The target, an oxidoreductase from a Gammaproteobacteria bacterium: MLINNSGESLEERWQSIDDEQPTSEGNITISVTRWLREKENLLSHKGKIGLRIQGDTAIEALEDDLNHFELVVPEFPKYTDGRNFSLARILRKRFHFSGELRASGDILADQLFYLKRVGVDSFDLDEERIPFAKQSLNELSVRYQTSSDIDTTIFQRRG

The starting design, a 77-residue minibinder: GKEEEFLKLFKKTLKLFDEYDEKHPDDAEEFQPEAMLLYKMLFNFLMNGGKISEEDFEKYKKIMEEFMKLLKEKINQ

Co-folded model of the target and the binder:
């Protein structure tokens, strides 16, 4: 179930392609492993390409490739695994990634506040988490009017 | 009251964290647990109707004061 960082439902426009699956037409997401293996062939793809990454991804090795992706998806297999939360900050702050950043997987509602602050645009969550995630993001928007020094886009405004 | 003081300390702590991030862009992983805890405290405050118990306020105040001390030490390296 896909929502933006204000808790509004979004239409899914991307197809996730497993490593051994033939690519389909249109907007696809692929793994780092497949990108590194098949980059030259993928550059001729007739749709947008997004990249799925994990907390242990050596993202520094992909810095020069980031301009090829309209979407980057840090995946969160477990909400207790803290390794995955720095990727959004690294992409926005260090590498200045300007495309869509989507956090996908096992993420708790309070963690959405942090991810939104560090520059995540959208969340792909299990259906059972969606009602509380929407409620929580609405409380942030309604009850906590930001000054410019705590605006949710501050990490997207790198120098 | 303690609700106003909580938000004042939160904003002060966040301002120092943002200042650290501006001065040390290559340290994007630094203080991640502390920043996540800061936002968890805000989450708890907002989901509790913008109210905080005396016990939680004293706990959160100590956490924020310690984080501000660490930030000040690193900003001025």
């Amino acid at each position: 179930m896909l929502i933006n960082n204000s808790g509004e439902s979004l239409e899914e426009r991307w197809q996730s392609i497993d490593d051994e699956q033939p690519t389909s037409e249109g907007n696809i997401t692929i793994s780092v492993t497949r990108w590194l293996r098949e980059k030259e062939n993928l550059l001729s793809h007739k749709g947008k390409i997004g990249l799925r990454i994990q907390g242990d991804t050596a993202i520094e090795a992909l810095e020069d490739d980031l301009n090829h992706f309209e979407l980057v998806v840090p995946e969160f297999p477990k909400y207790t695994d803290g390794r995955n939360f720095s990727l959004a900050r690294i992409l926005r702050k260090r590498f200045h990634f300007s495309g869509e950043l989507r956090a996908s997987g096992d993420i708790l509602a309070d963690q959405l506040f942090y991810l939104k602050r560090v520059g995540v645009d959208s969340f792909d969550l299990d259906e059972e988490r969606i009602p509380f995630a929407k409620q929580s993001l609405n409380e942030l928007s309604v009850r906590y009017q930001t000054s410019s020094d705590i605006d949710t886009t501050i990490f997207q405004r790198r120098g | 009251g303690k609700e106003e003081e909580f938000l004042k300390l939160f904003k002060k702590t966040l301002k120092l964290f943002d200042e650290y991030d501006e001065k040390h862009p290559d340290d994007a992983e630094e203080f991640q647990p502390e920043a996540m805890l800061l936002y968890k405290m805000l989450f708890n405050f907002l989901m509790n109707g913008g109210k905080i118990s005396e016990e939680d306020f004293e706990k959160y105040k100590k956490i924020m004061e310690e984080f501000m001390k660490l930030l000040k030490e690193k900003i001025n390296q």

The site is mostly helical. Target residues F85, F113, Y114, F132, L140 and Y144 offer hydrophobic surface, while R89, K93, R94 and R117 carry positive charge. The binder meets them with its first two helices. All structures and outcomes here are computed, not measured, so they may be mistaken.

Each candidate makes edits to the parent sequence, meaning the best binder so far.

## Candidate 1

Q: Which way is K11→R/E30→Q/Y39→W predicted to shift affinity?

A: Sharply downward. In the parent sequence, binder Y39 rests against target F113 and Y114 and hydrogen-bonds to R117, while binder E30 makes a backbone hydrogen bond to target R89. The candidate cannot be placed reliably. Tryptophan may be too bulky here, but its effect is not isolated.

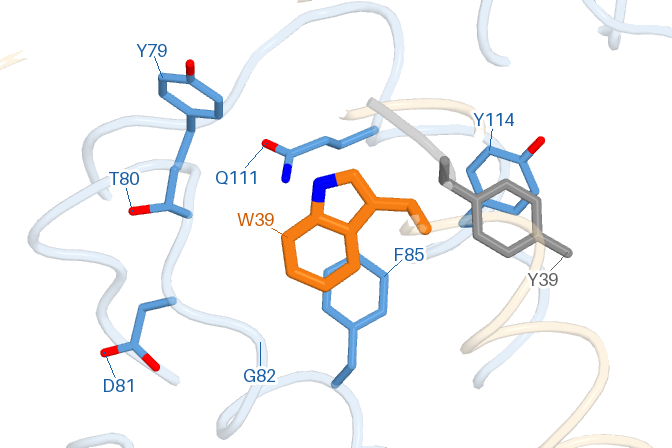
Y39→W, with the old side chain gray, the new one orange, and target residues including F85, Q111 and Y114 blue. In every panel, a dashed line is a polar contact in that particular model; some don't hold up in repeat predictions, and the text doesn't count them.

## Candidate 2

Q: Does E22→D/M36→W/F43→Y give better predicted affinity than the parent sequence has?

A: No, far poorer. Binder D22 gains a salt bridge to target K93, but on helix 2, position 36 loses target Y114 and position 43 loses target F132. The larger side chains probably fit this hydrophobic surface less well.

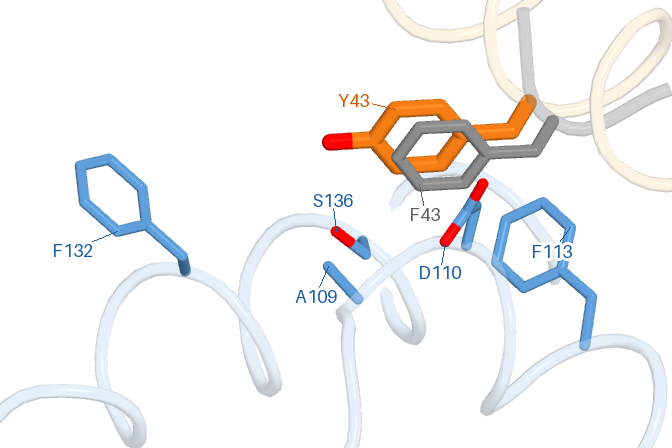
F43→Y beside target D110, F113 and F132.

## Candidate 3

Q: Would the binder be expected to bind better or worse after Q32→W/M36→F/F43→L?

A: Much worse, apparently. Tryptophan removes the amide of binder Q32, which hydrogen-bonds to the target backbone at G82 and S86, and the other edits replace residues lying against target aromatic rings. No dependable pose emerges to show which matters most.

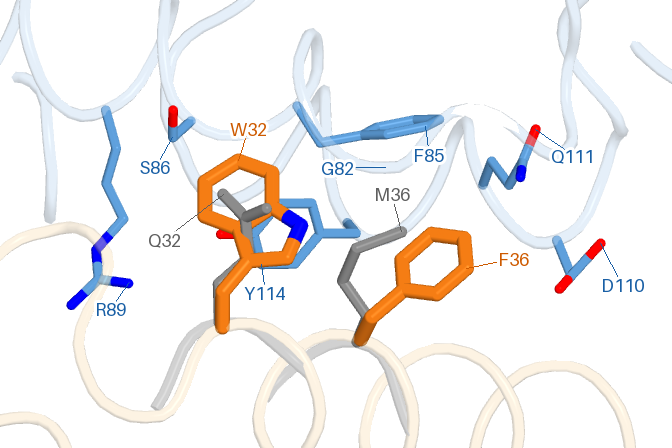
Q32→W/M36→F overlaid on the parent pose, near target F85, S86 and Y114.

## Candidate 4

Q: If F17→L/E29→K/M36→L were adopted, would it be worth keeping for binding?

A: No, predicted binding declines steeply. The binder sits differently: position 17 leaves target R89 for Y79 and T80. Binder K29 forms a salt bridge with target D106 but lies near the like-charged R129. These new contacts seem a poor exchange for the original arrangement.

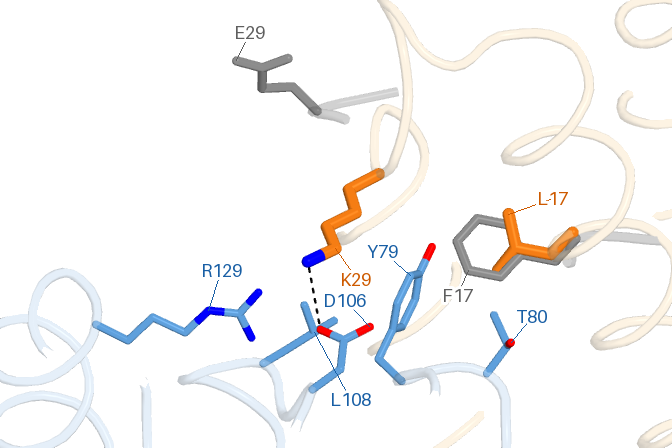
E29→K/F17→L near target Y79, D106 and R129, with the old binder overlaid on the new pose.

## Candidate 5

Q: Predict the direction in which K15→M/D21→N/E29→Q/Q32→A moves affinity.

A: Downward; predicted affinity drops greatly, and the pose is uncertain. Neutral asparagine cannot keep binder D21's salt bridge to target R89, and alanine lacks the reach and amide of binder Q32. Either loss could contribute.

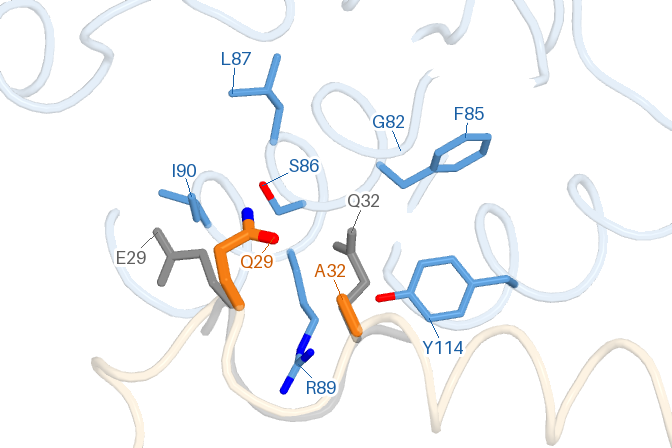
Q32→A/E29→Q overlaid on the parent pose, near target G82, S86 and R89.

## Candidate 6

Q: Does K11→D/K15→S/P25→L/Q32→I improve on the parent sequence's affinity?

A: Yes, predicted affinity is better, and this becomes the parent sequence. Binder D11 hydrogen-bonds to target Y144, which lysine only grazes. Binder I32 gives up glutamine's hydrogen bonds and settles against target S86 and Y114, whose ring suits a nonpolar neighbour. These two edits plausibly explain the gain, since binder L25 makes only glancing contacts and S15 no lasting ones.

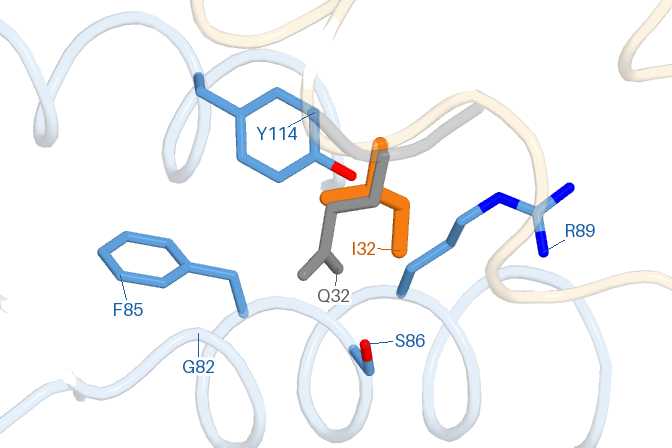
Q32→I among target F85, S86 and Y114.

## Candidate 7

Q: Would binding be stronger or weaker after D27→N/K40→A/L46→W?

A: Far weaker, by prediction, with no trustworthy pose. Binder L46 nestles among target F113, E139 and L140, where tryptophan may not fit. Alanine also strips away most of binder K40, a positive neighbour for target D110.

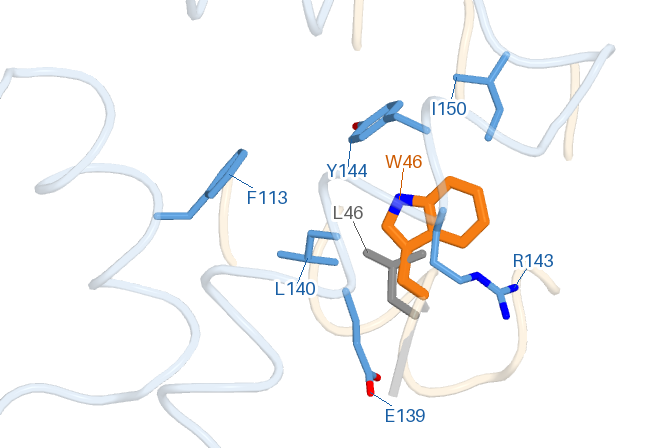
L46→W beside target F113, E139 and L140.

## Candidate 8

Q: Is L14→W/D26→Y/F43→S worth keeping for binding purposes?

A: No, modelled binding falls heavily. Binder F43 spans target A109, D110, F113, F132 and S136, whereas small, polar serine merely brushes D110. The pose shifts, and binder D11 loses its hydrogen bond to target Y144. New packing, by binder W14 on target Y114 and binder Y26 around target I90, does not compensate.

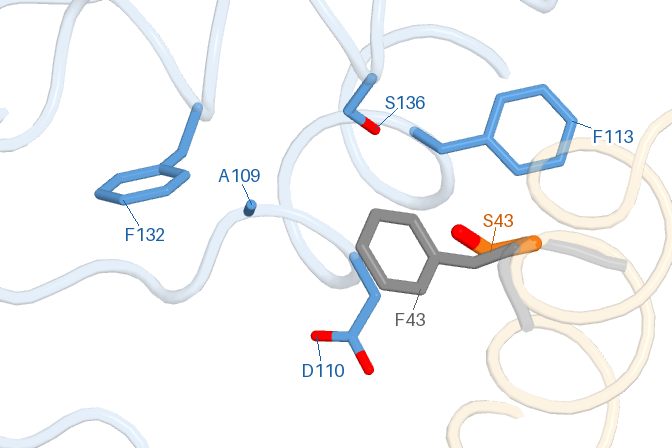
F43→S facing target D110, F113 and F132.

## Candidate 9

Q: In which direction should L25→H/A35→G/K40→Y/L42→V shift affinity?

A: Downward; a large drop is predicted. The shorter binder V42 loses target F113 and Y144, while binder G35 and Y40 scarcely reach target Y114 and D110, respectively. The pose moves and binder L7 also leaves target Y144, suggesting that packing has loosened broadly.

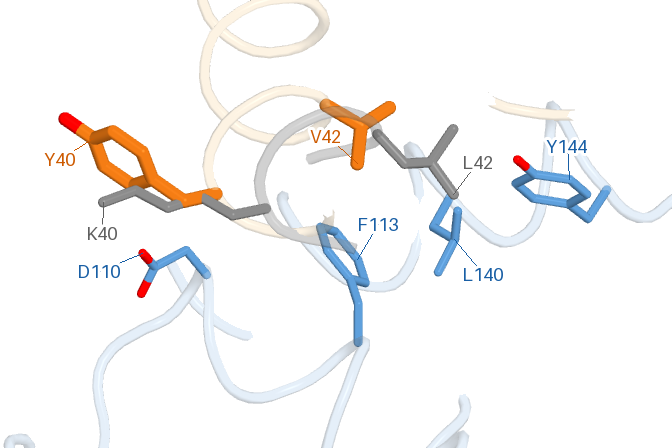
L42→V/K40→Y near target D110, F113 and Y144.

## Candidate 10

Q: Does L14→M/L46→I/N76→S give better affinity than the parent sequence has?

A: No, predicted affinity is about equal, so the edits are not kept. Binder I46, similar to leucine in size and hydrophobicity, retains target F113, E139 and L140 and adds R143. Elsewhere, binder A35 loses target Y114. Binder M14 only skims the target, and S76 has no regular partner there.

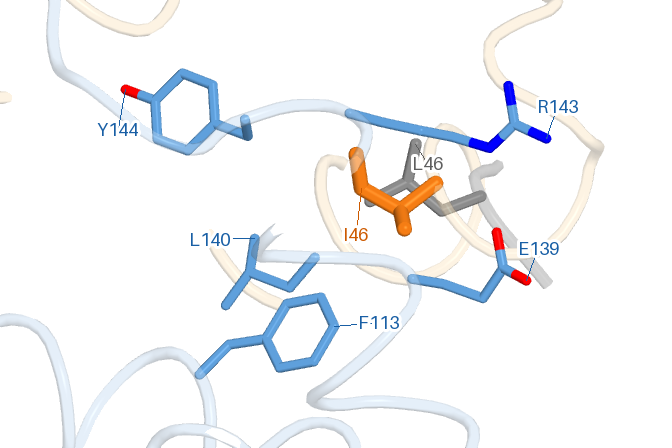
L46→I among target F113, L140 and R143.

## Candidate 11

Q: Would the binder hold better or worse after K40→N/L42→F/L46→T?

A: Much worse, the prediction suggests, and its placement is unresolved. Binder L42 and L46 both cover target F113 in the parent sequence. Enlarging one and making the other polar may spoil that fit, while asparagine removes the positive charge beside target D110.

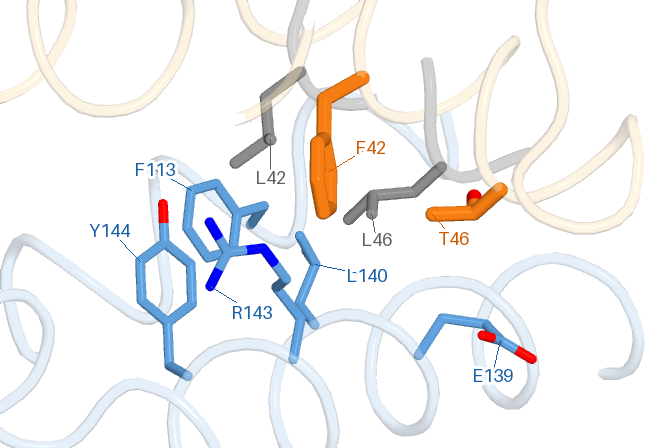
L46→T/L42→F near target F113, L140 and Y144.

## Candidate 12

Q: If D21→V/L25→M/A28→M were adopted, would binding benefit?

A: No, computed binding declines severely, leaving no convincing pose. Binder D21 now forms salt bridges with target R89 and R117, which valine cannot do. Methionine may also crowd the spot where the small binder A28 meets target I90.

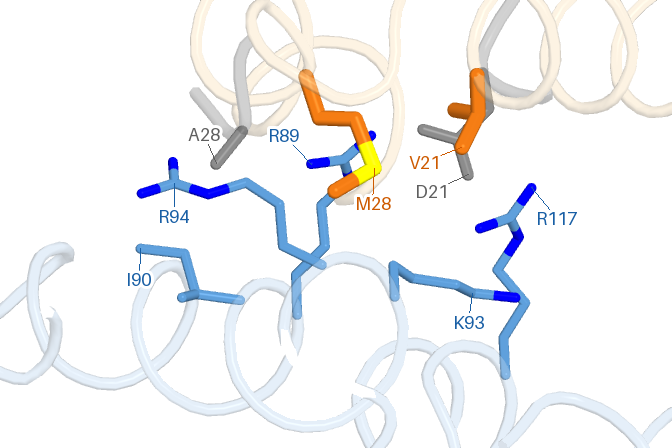
A28→M/D21→V overlaid on the parent pose, near target R89, I90 and R117.

## Candidate 13

Q: Predict how L14→M/I32→M/E34→F shifts affinity.

A: Downward; affinity is expected to drop. Binder M32 keeps target S86 and Y114 and adds F85, while binder F34 makes no lasting target contact. Binder A35 and F43 lose target Y114 and S136, respectively. However, those losses and L14→M also occur in candidate 10 without net cost, so the contacts do not explain this result well.

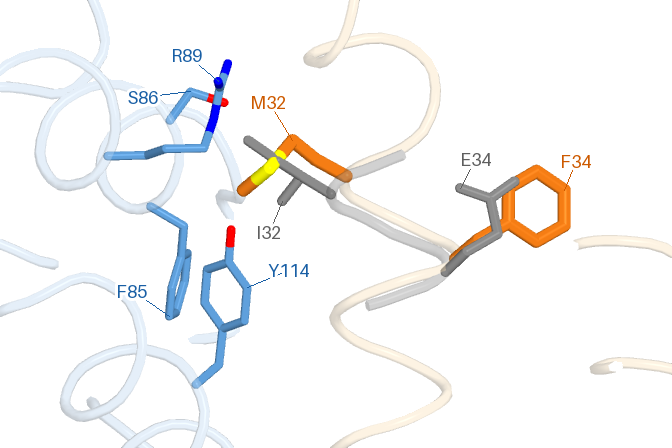
I32→M/E34→F with target F85, S86 and Y114.

## Candidate 14

Q: Is affinity higher with E22→D/L46→V/L70→I than with the parent sequence?

A: Yes, it is predicted to be higher, and these edits carry forward. Binder D22 and its neighbour D21 both gain salt bridges to target K93. Binder V46 keeps leucine's partners and adds target R143, while binder I70 stays off the interface. Charge pairing is a plausible cause, since binder I46 reaches the same partners in candidate 10 without a gain. Still, E22→D is not enough to rescue candidate 2.

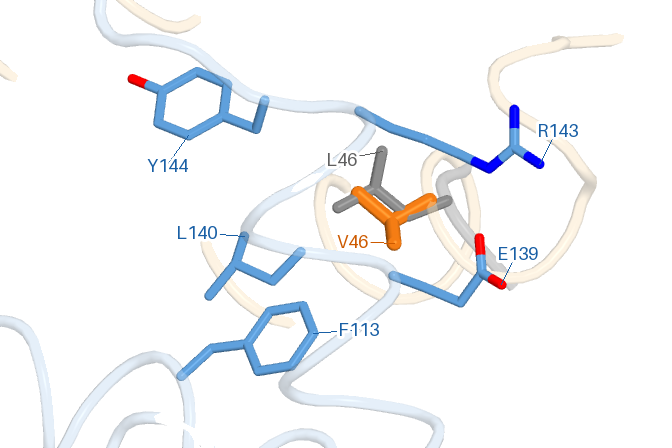
L46→V beside target F113, L140 and R143.

## Candidate 15

Q: Would the binder bind better or worse after Y39→E/M68→K/N76→S?

A: Better, as modelled, making this the parent sequence. Binder E39 still lies against target F113, Y114 and R117, but replaces tyrosine's hydrogen bond to R117 with a salt bridge. Binder K68 and S76, on helix 3, have no persistent target contacts, so the new charge pair is the likeliest explanation.

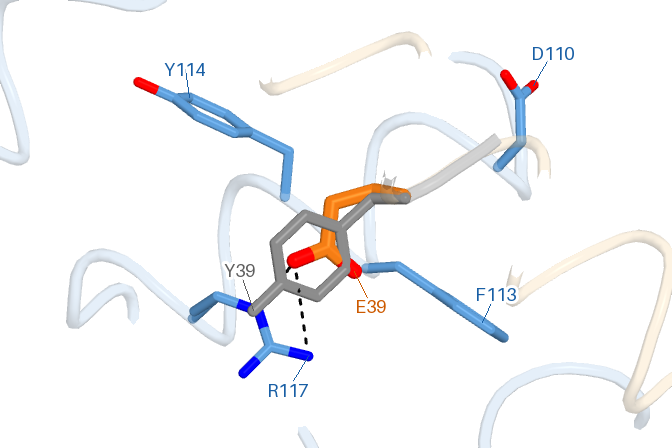
Y39→E facing target F113, Y114 and R117.

## Candidate 16

Q: Would D11→G/L14→I/D18→T/F43→Q be worth adopting for binding?

A: No, predicted binding deteriorates greatly, and no reliable pose remains. Glycine removes the side chain that hydrogen-bonds to target Y144. Glutamine puts a polar amide where binder F43's ring meets target F113 and F132. Both are plausible costs.

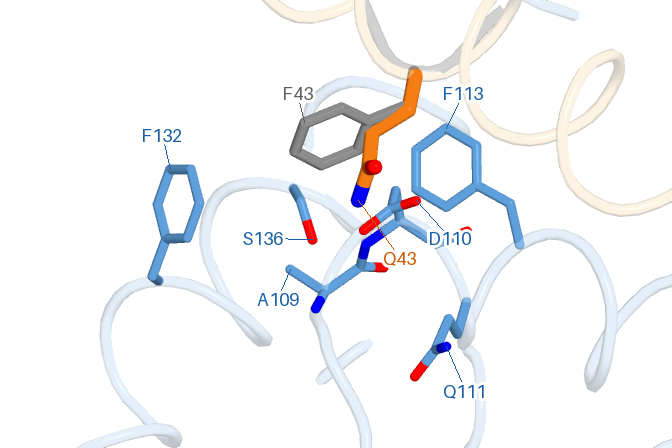
F43→Q overlaid on the parent pose, near target A109, F113 and F132.

## Candidate 17

Q: Which way should K2→I/F17→Y/D27→E move affinity?

A: Neither way; predicted affinity is about unchanged, and the parent sequence stays. None of these binder positions steadily engages the target beforehand. Afterward, Y17 only brushes target R89 and Y114, so there seems little to gain or lose.

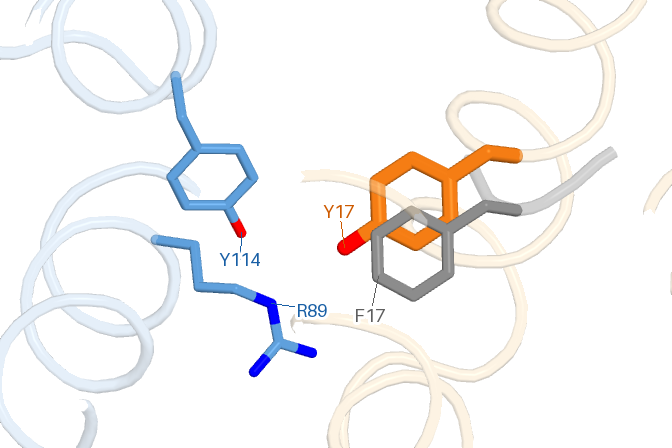
F17→Y near target R89 and Y114.

## Candidate 18

Q: Does D21→R/E39→M/K40→R/F43→L give better affinity than the parent sequence has?

A: No, predicted affinity is far poorer, and the pose is in doubt. Arginine at binder position 21 would face target R89 and K93 with a like charge. Methionine cannot form a salt bridge with target R117, and leucine offers target F113 and F132 less surface than phenylalanine does. Their separate effects are unknown.

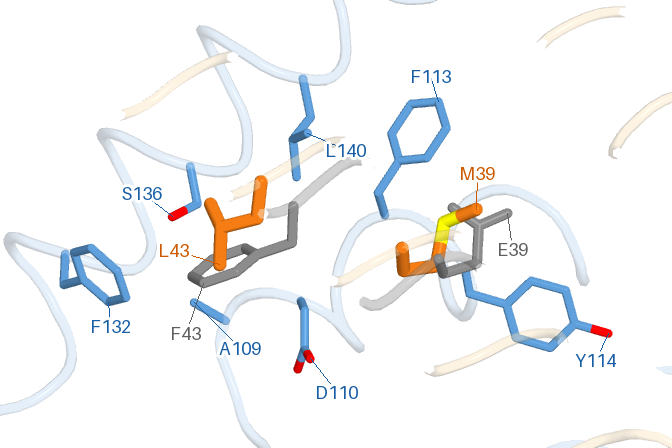
F43→L/E39→M overlaid on the parent pose, near target F113, Y114 and F132.

## What the predictions favor

Candidate 15 is the best design overall, predicted to bind far better than the start: GKEEEFLKLFDKTLSLFDEYDDKHLDDAEEFIPEAMLLEKMLFNFVMNGGKISEEDFEKYKKIMEEFKKILKEKISQ

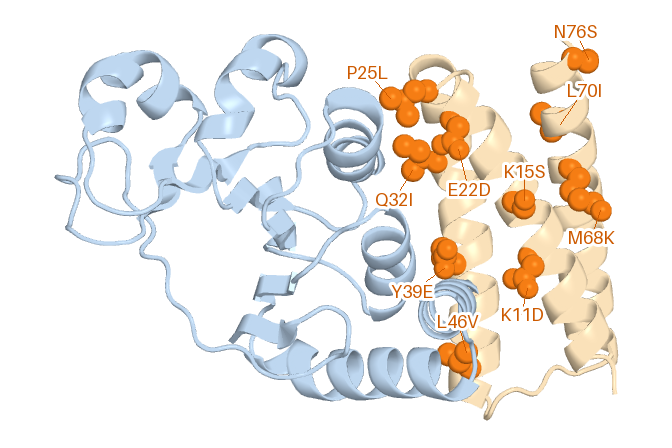
The final complex, with the target pale blue, the binder pale orange, and side chains that differ from the start as orange spheres.

The predictions favor a largely hydrophobic face on binder helix 2. I32 and M36 meet target Y114, binder L42, F43 and V46 surround target F113, and binder M47 reaches target F132. Position 32 fares best with isoleucine, and position 46 accepts leucine, isoleucine or valine.

Around that face, they favor acidic side chains opposite the target's basic ones: binder D21 with target R89 and K93, D22 with K93, D26 with R94, and E39 with R117. Binder D11 adds a hydrogen bond to target Y144, alongside packing from binder L7 and F10.

They disfavor removing the acid at binder position 21, putting aromatic bulk at 36, and placing tryptophan or threonine at 46. Every candidate that replaces binder K40, L42 or F43 also fares far worse. Because the edits always come in groups, these preferences are inferences, but they point to preserving the closely fitted hydrophobic face and matching the charges around it.